Minibinder mutations at the surface of a Fido protein

The target was Fido, a protein-threonine AMPylation protein from Bacteroidota, possibly represented here by a single domain. The site was a mostly helical surface, with a nonpolar middle and charged residues around its rim.

Target sequence: MHAELLLIHPFREGNGRTARILANLMSRKAGYGSLKFEKIRNNEFEDYILAVQATANNEYNLMEKFITFIFPD

Starting minibinder, 89 residues: MSKEEFKEELLKAVRKSDGGWYSKLSPEAKEVVDEIIEEFVNELSEEIEEMDSKSELRELIRYTARLIPKFYRIFMKHLRKAKKKLKSQ

Computed backbone of the complex, before any changes:
Amino acid sequence: MHAELLLIHPFREGNGRTARILANLMSRKAGYGSLKFEKIRNNEFEDYILAVQATANNEYNLMEKFITFIFPD
Amino acid sequence: MSKEEFKEELLKAVRKSDGGWYSKLSPEAKEVVDEIIEEFVNELSEEIEEMDSKSELRELIRYTARLIPKFYRIFMKHLRKAKKKLKSQ
Repeated sequence: MHAELLLIHPFREGNGRTARILANLMSRKAGYGSLKFEKIRNNEFEDYILAVQATANNEYNLMEKFITFIFPD
Repeated sequence: MSKEEFKEELLKAVRKSDGGWYSKLSPEAKEVVDEIIEEFVNELSEEIEEMDSKSELRELIRYTARLIPKFYRIFMKHLRKAKKKLKSQ
């Protein structure tokens, strides 16, 4: 499923790295620690990929939900 | 393109993005956004200097400039929640 999803909806690998770096910087500036991307399980990785793809199409709702999910408590 | 040139182009793009949201920020919020951009460019400095394609660099700038205002809004929601919690003591 993961590999097929990436092939159907390809995105630049740099976009994923860009989004992660930016989210972590924003989290630290807001007074929180770095976001816990290492907590991502296999099914949450698909959600991250879809969220990144959506930002490439100017849609941000999925990314907002994902960041809220991984936000440090 | 040099790290400094990339930073200046990204700053311009962020300031123009999302209907001029940056101009509406307080001076303190502007400083935070400028620091985020500086740190972002530093994190990517080797990639920026190694990219041969100006069109790829411009696309990276465009994408990042769209993300910054959206991510800022998301994180300010969480900051406001944290402030309310502290004041409820």

The starting binder lay against the site with its second and third helices. All structures and effects described here were computed, and may not reflect real binding. Every mutation was in the binder, and each trial was made from and compared with the best design up to that point, the parent sequence.

The first trial put valine in place of Phe40 and tyrosine in place of Leu67. Predicted recognition of the target was much poorer, and both were dropped. Phe40 had rested on the target's Thr18 and Ile21, and Leu67 on its Leu22. The variant could not be placed reliably, so either lost bulk at 40 or a large polar ring at 67 might have been responsible.

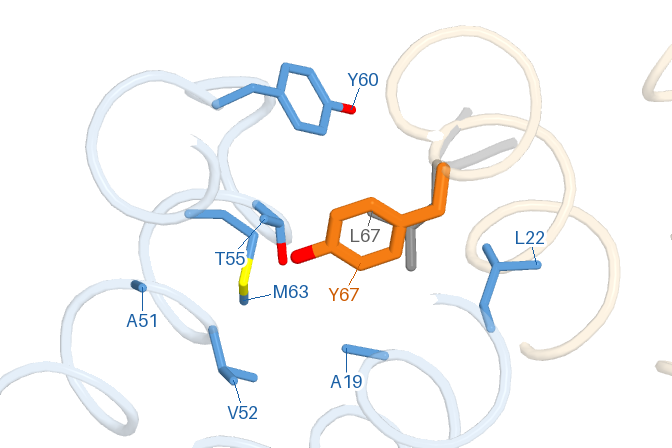
Tyrosine in place of Leu67 near the target's Leu22 and Thr55, overlaid on the earlier pose, with the old side chain gray, the new one orange and target residues blue. Here and below, any dashes link polar atoms that lie close in one sampled model; only those that persist from model to model count as bonds in the text.

Trial 2 had serine in place of Glu47, glutamate in place of Tyr72 and tryptophan in place of Phe75. Computed binding strength seemed lower than for the parent sequence, which was kept. Glu47 had formed a salt bridge with the target's Arg17, while both rings had touched its Met26. Serine cannot supply that charge, and glutamate is a poor partner for methionine, but the uncertain pose left the cause open.

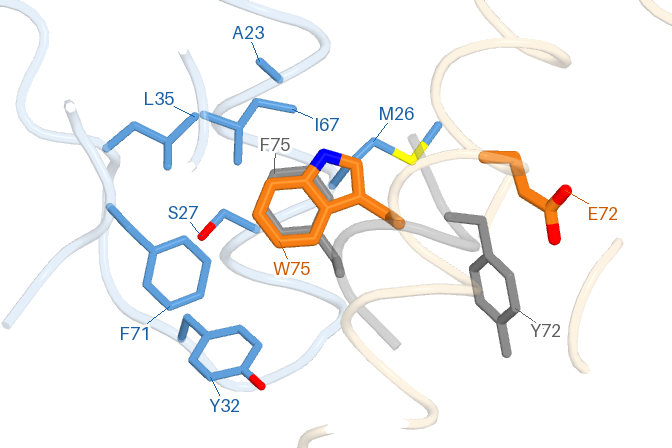
Tryptophan in place of Phe75 and glutamate in place of Tyr72, with the target's Met26, Ser27 and Leu35.

With isoleucine in place of both Glu35 and Phe71 in trial 3, predicted binding trailed far behind that of the parent sequence. Glu35 had paired with the target's Lys29, and the binder's Phe71 had sat among the target's Ala19, Leu22, Ala23, Met26, Met63 and Ile67. No dependable pose emerged, and losing either the charge or the ring could have mattered. Neither mutation was kept.

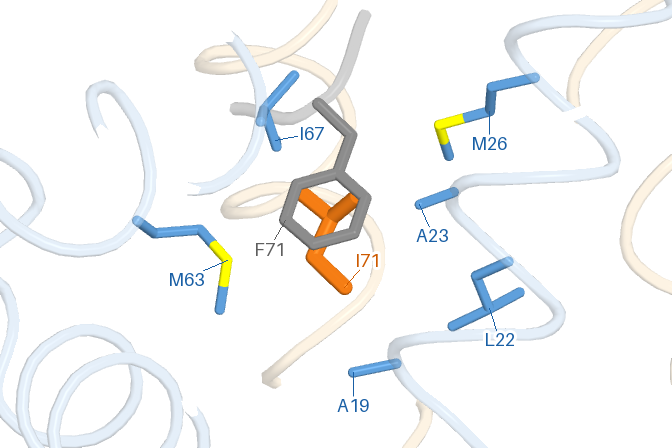
Isoleucine in place of the binder's Phe71, amid the target's Leu22, Met26 and Met63.

Trial 4 introduced tryptophan in place of Glu59 and isoleucine in place of Thr64. Modelled recognition was poorer, and the parent sequence stood. Glu59 had made no lasting contact, and Thr64 had only grazed the target's Thr18. With the variant's placement in doubt, the contacts offered no explanation.

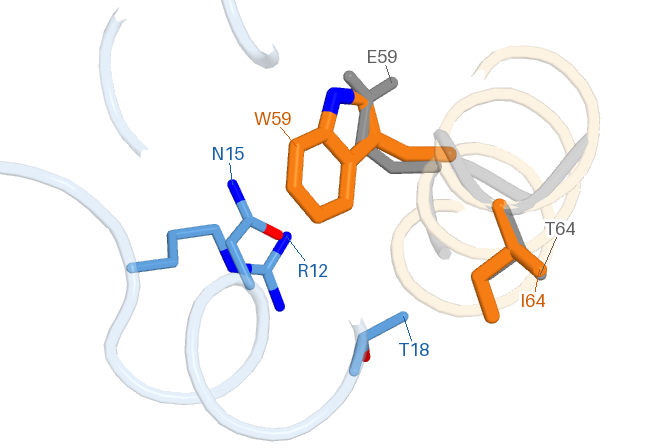
Tryptophan in place of Glu59 and isoleucine in place of Thr64, overlaid on the earlier pose beside the target's Arg12, Asn15 and Thr18.

For tyrosine in place of Glu39 and isoleucine in place of Tyr72, in trial 5, predicted binding strength was far below that of the parent sequence. Glu39 had lain against the target's Leu25 and paired with its Lys29, and Tyr72 had covered its Met26. A salt bridge and an aromatic contact were thus given up together, though no trustworthy pose showed what followed. Both mutations were discarded.

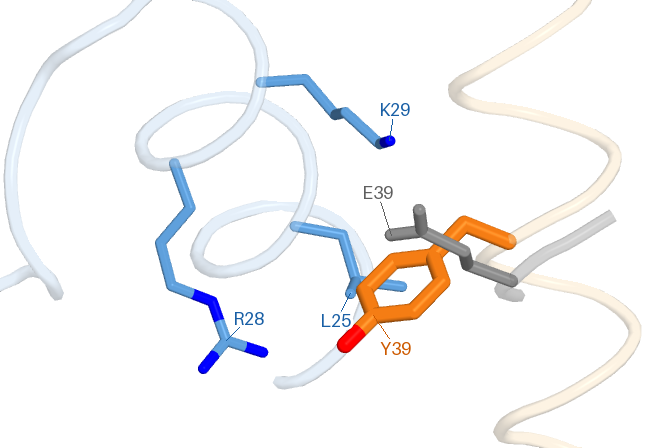
Tyrosine in place of Glu39, near the target's Leu25, Arg28 and Lys29.

Trial 6 placed glycine in place of Leu79 and methionine in place of Ala82. Predicted binding surpassed that of the parent sequence, and both were carried forward. Leu79 had touched the target's Ala30, whereas Gly79 made a backbone hydrogen bond to its Tyr32. Ala82 had only brushed Tyr32, but the longer methionine reached the target's Ile67. Elsewhere, the binder's Leu60 and Arg66 gained contacts and its Lys77 lost a salt bridge to the target's Glu64. Removing one side chain and lengthening another may have let the third helix settle differently.

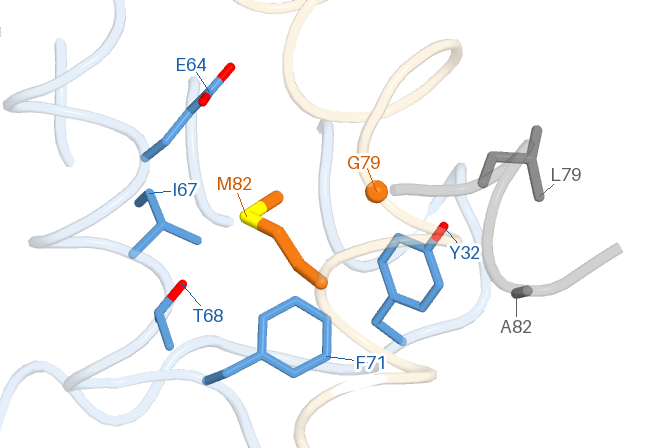
Glycine in place of Leu79 and methionine in place of Ala82, with the target's Tyr32 and Ile67 and the old binder overlaid on the new pose.

With phenylalanine in place of Lys70 in trial 7, predicted recognition was better, and this variant became the parent sequence. The lysine had run along the target's Thr55, Ala56 and Tyr60 and hydrogen-bonded to its Asn58. The ring lay instead against the target's Tyr60, Met63 and Glu64, and the binder's Tyr63 gained a hydrogen bond to Thr55. Burying a ring beside aromatic and methionine side chains probably outweighed the polar contacts lost here and at the binder's Arg66.

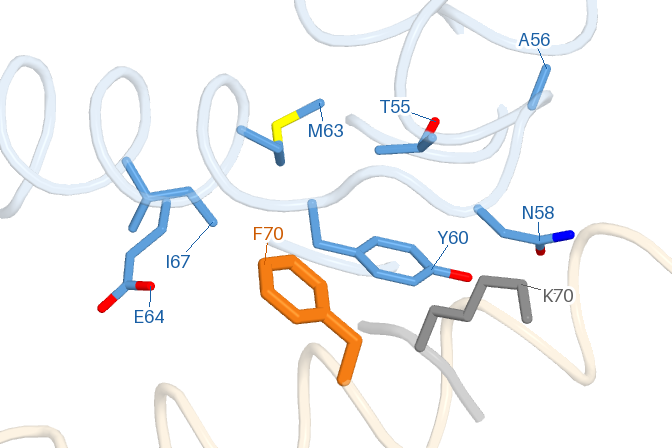
Phenylalanine in place of Lys70, with the target's Tyr60, Met63 and Glu64.

Trial 8 combined glutamate in place of Arg62, phenylalanine in place of Tyr63 and glutamate in place of Arg80. Expected binding strength was lower than for the parent sequence, and none was kept. Position 62 had no stable contact either way, and Glu80 added contacts with the target's Tyr32. Phe63 stayed against the target's Asn15, Thr18 and Ala56 but had no hydroxyl for its Thr55. That was a plausible cost, although the two charge reversals could also have contributed.

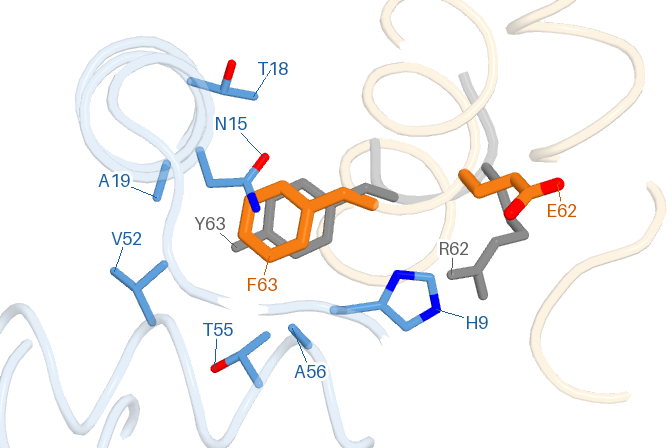
Phenylalanine in place of Tyr63 and glutamate in place of Arg62, with the target's Asn15, Thr18 and Thr55.

With phenylalanine in place of Arg66 in trial 9, modelled binding fell far short of that of the parent sequence, which was retained. The arginine had hydrogen-bonded to the target's Asn58, whereas the ring contacted its Ala3 and Leu7. The binder's Tyr63 also lost hold of the target's Thr55 and Ala56. Position 66 apparently needed a hydrogen-bond donor to keep this region in register.

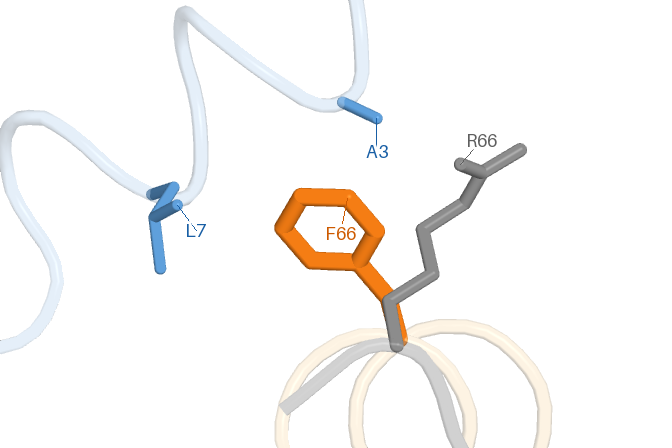
Phenylalanine in place of Arg66, with the target's Ala3 and Leu7 and the old binder overlaid on the new pose.

Trial 10 tested tryptophan in place of Tyr63. Predicted recognition was much poorer, and it was rejected. The indole kept the tyrosine's neighbours and reached the target's Val52, but exchanged the hydrogen bond to Thr55 for one to the backbone of the target's Asn15. The binder's Val32, Leu67 and Phe71 each lost contacts, suggesting that the larger ring disturbed the surrounding fit.

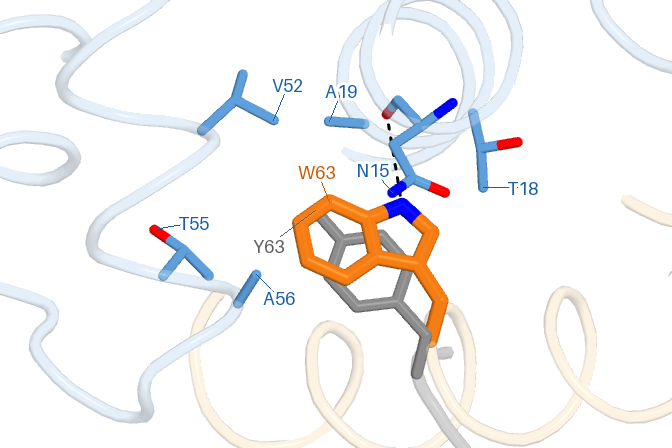
Tryptophan in place of Tyr63, among the target's Asn15, Val52 and Thr55.

Trial 11 paired tryptophan in place of Phe70 with serine in place of Lys83. Computed binding strength seemed lower than for the parent sequence, so neither went forward. Trp70 touched the same target residues as before, Tyr60, Met63 and Glu64, while Ser83 gave up the lysine's contact with the target's Phe71. The shorter reach at 83 may have been the cost, but a poorer fit at 70 could not be excluded.

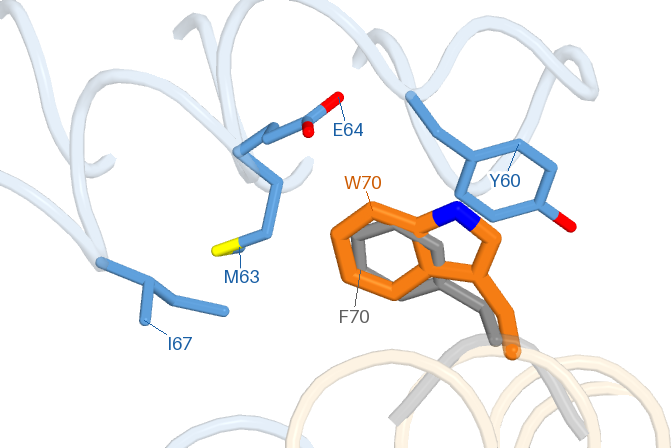
Tryptophan in place of Phe70, against the target's Tyr60, Met63 and Glu64.

With leucine in place of Phe75 in trial 12, predicted binding trailed that of the parent sequence by a wide margin, and phenylalanine stayed. The ring had contacted the target's Ala23, Met26, Ser27, Leu35, Ile67 and Phe71. Leucine lost Ala23, Leu35 and Ile67 and met the target's Tyr32 instead, while the binder's Tyr72 and Met76 also lost contacts. It probably left this hydrophobic pocket underfilled, which a regained salt bridge from the binder's Lys77 did not offset.

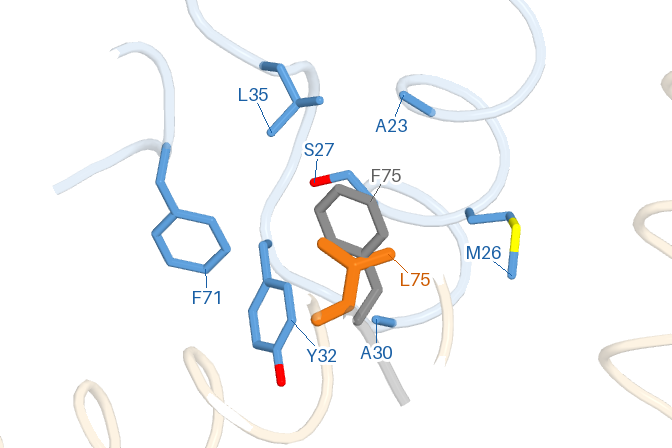
Leucine in place of Phe75, with the target's Met26, Ser27, Tyr32 and Leu35.

Trial 13 had leucine in place of Glu39 and serine in place of Tyr63. Modelled recognition was far poorer, and both were dropped. Leu39 still touched the target's Leu25 but could not pair with its Lys29. Ser63 only skimmed the target's Asn15, giving up Thr18, Thr55 and Ala56. Either the missing charge or the vacated space could have accounted for the decline.

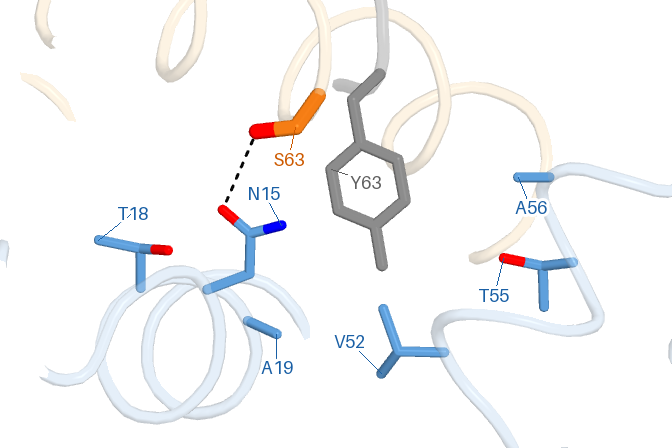
Serine in place of Tyr63, with the target's Asn15, Thr18, Thr55 and Ala56.

For methionine in place of Ile68, in trial 14, predicted binding strength was about level with the parent sequence, which remained unchanged. Both side chains lay on the target's Leu22 and Met26, so this patch seemed to accept more than one hydrophobic shape.

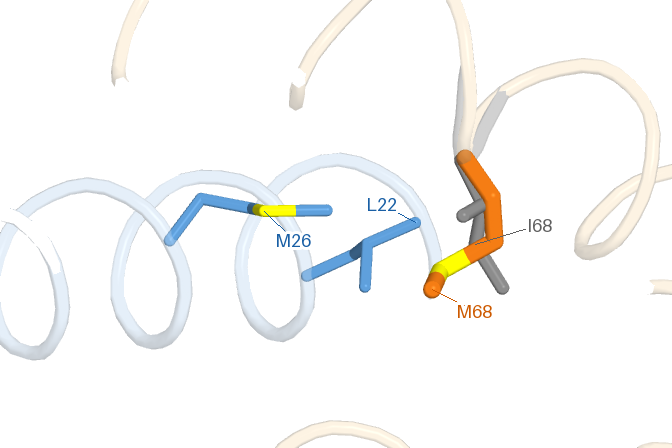
Methionine in place of Ile68, beside the target's Leu22 and Met26.

Trial 15 brought valine in place of Ile68 and methionine in place of both Phe75 and Leu86. Expected binding trailed that of the parent sequence, and none was adopted. Val68 kept the target's Leu22 and Met26, but Met86 lost its Thr68 and Phe71. Met75, like leucine before it, lost the target's Ala23, Leu35 and Ile67 and met Tyr32. That repetition suggested the missing ring mattered, without isolating it.

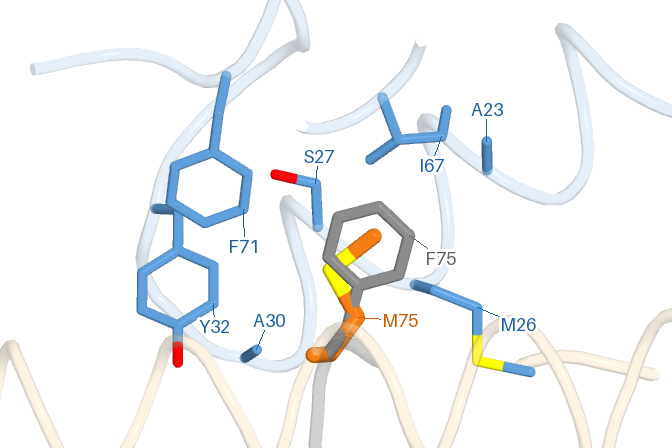
Methionine in place of Phe75, with the target's Ala23, Met26, Ser27 and Tyr32.

Trial 16 combined lysine in place of Arg66, phenylalanine in place of Ile68 and alanine in place of Leu86. Predicted recognition was better, and all three entered the parent sequence. Lys66 kept the hydrogen bond to the target's Asn58 and added one to the backbone of its Ala56. Phe68 still covered the target's Leu22 and Met26, and Ala86 still met its Thr68 and Phe71. The binder's Glu56, Met76 and Met82 gained contacts, while its Leu67 left Leu22. The added hydrogen bond may have helped, but the three effects could not be separated.

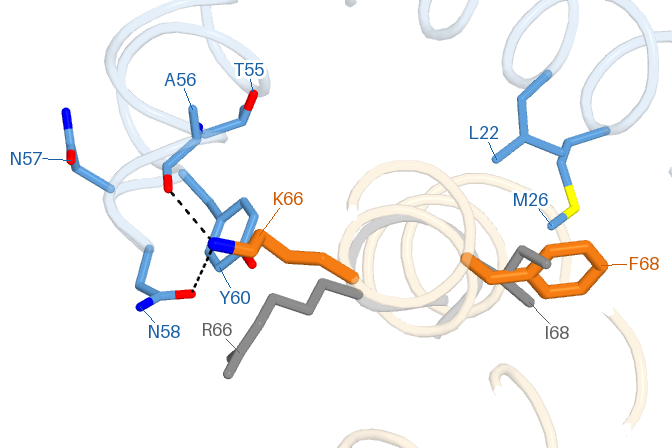
Lysine in place of Arg66 and phenylalanine in place of Ile68, with the target's Leu22, Met26, Ala56 and Asn58.

With methionine in place of Ile36 in trial 17, computed binding strength seemed much the same as for the parent sequence, and isoleucine was kept. Methionine added the target's Leu25 to existing contacts with its Met26 and Lys29, but the binder's Phe40 lost Leu25 and its Met76 lost Met26. Packing appeared to have been merely redistributed.

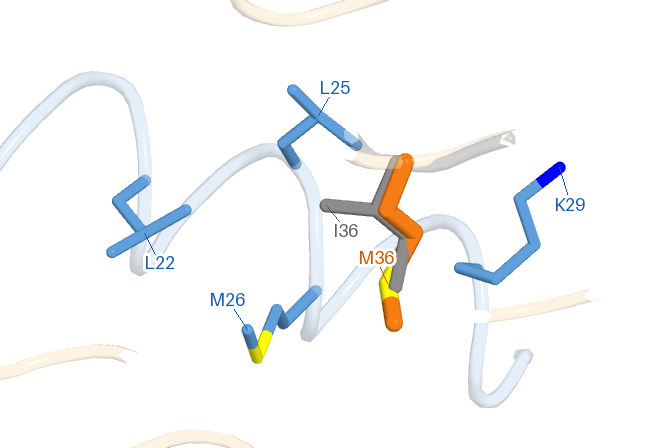
Methionine in place of Ile36, near the target's Leu25, Met26 and Lys29.

Trial 18 put phenylalanine in place of Leu67. Predicted binding lagged far behind that of the parent sequence, and the mutation was rejected. Leucine had touched the target's Ala19 and Thr55, whereas the ring lay on its Val52, Thr55 and Ala56. The binder's Tyr63 lost the target's Asn15 and Thr18, and its Glu56 lost the target's Phe11. A ring here probably crowded its neighbours, consistent with the earlier variant carrying tyrosine.

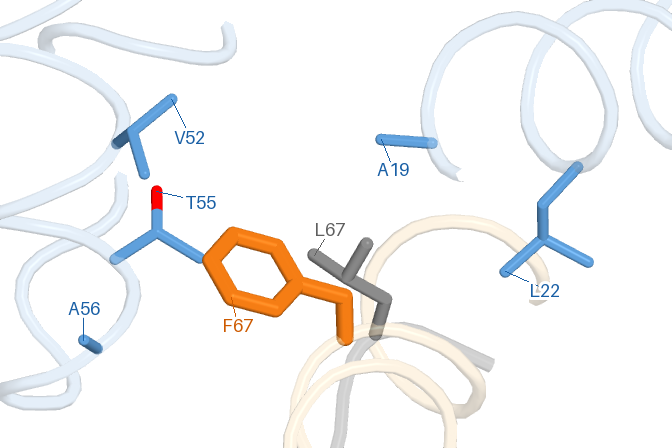
Phenylalanine in place of Leu67, with the target's Ala19, Val52, Thr55 and Ala56.

The best design was therefore that of trial 16, carrying Lys66, Phe68, Phe70, Gly79, Met82 and Ala86. It was predicted to bind far better than the starting binder, with a confidently modelled interface.

Final sequence: MSKEEFKEELLKAVRKSDGGWYSKLSPEAKEVVDEIIEEFVNELSEEIEEMDSKSELRELIRYTAKLFPFFYRIFMKHGRKMKKKAKSQ

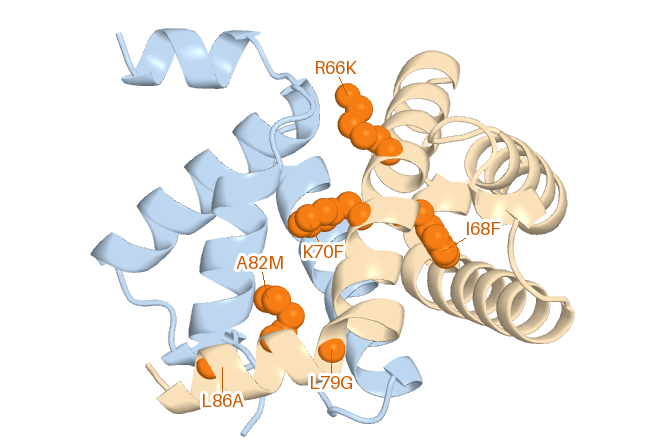
The final complex, with the target pale blue, the binder pale orange and side chains differing from the start as orange spheres.

For this target, the predictions favored a third helix bearing well-fitted aromatic side chains. These were phenylalanine at binder position 70 against the target's Tyr60 and Met63, phenylalanine at 75 in the pocket lined by its Ala23, Leu35 and Ile67, and tyrosine at 63 bonded to its Thr55. The binder's Phe40 and Phe71 also packed broadly, though neither was tested alone. Positions 36 and 68 tolerated some variety among hydrophobic residues, and Gly79 with Met82 was favored as a pair.

Around this core, the predictions favored a long, basic hydrogen-bond donor at 66 for the target's Asn58. The best design also kept glutamates at 35 and 39 for the target's Lys29 and at 47 for its Arg17, although these were only ever removed alongside other mutations. The changes to avoid were rings at 66 or 67, tryptophan at 63 and an aliphatic side chain at 75.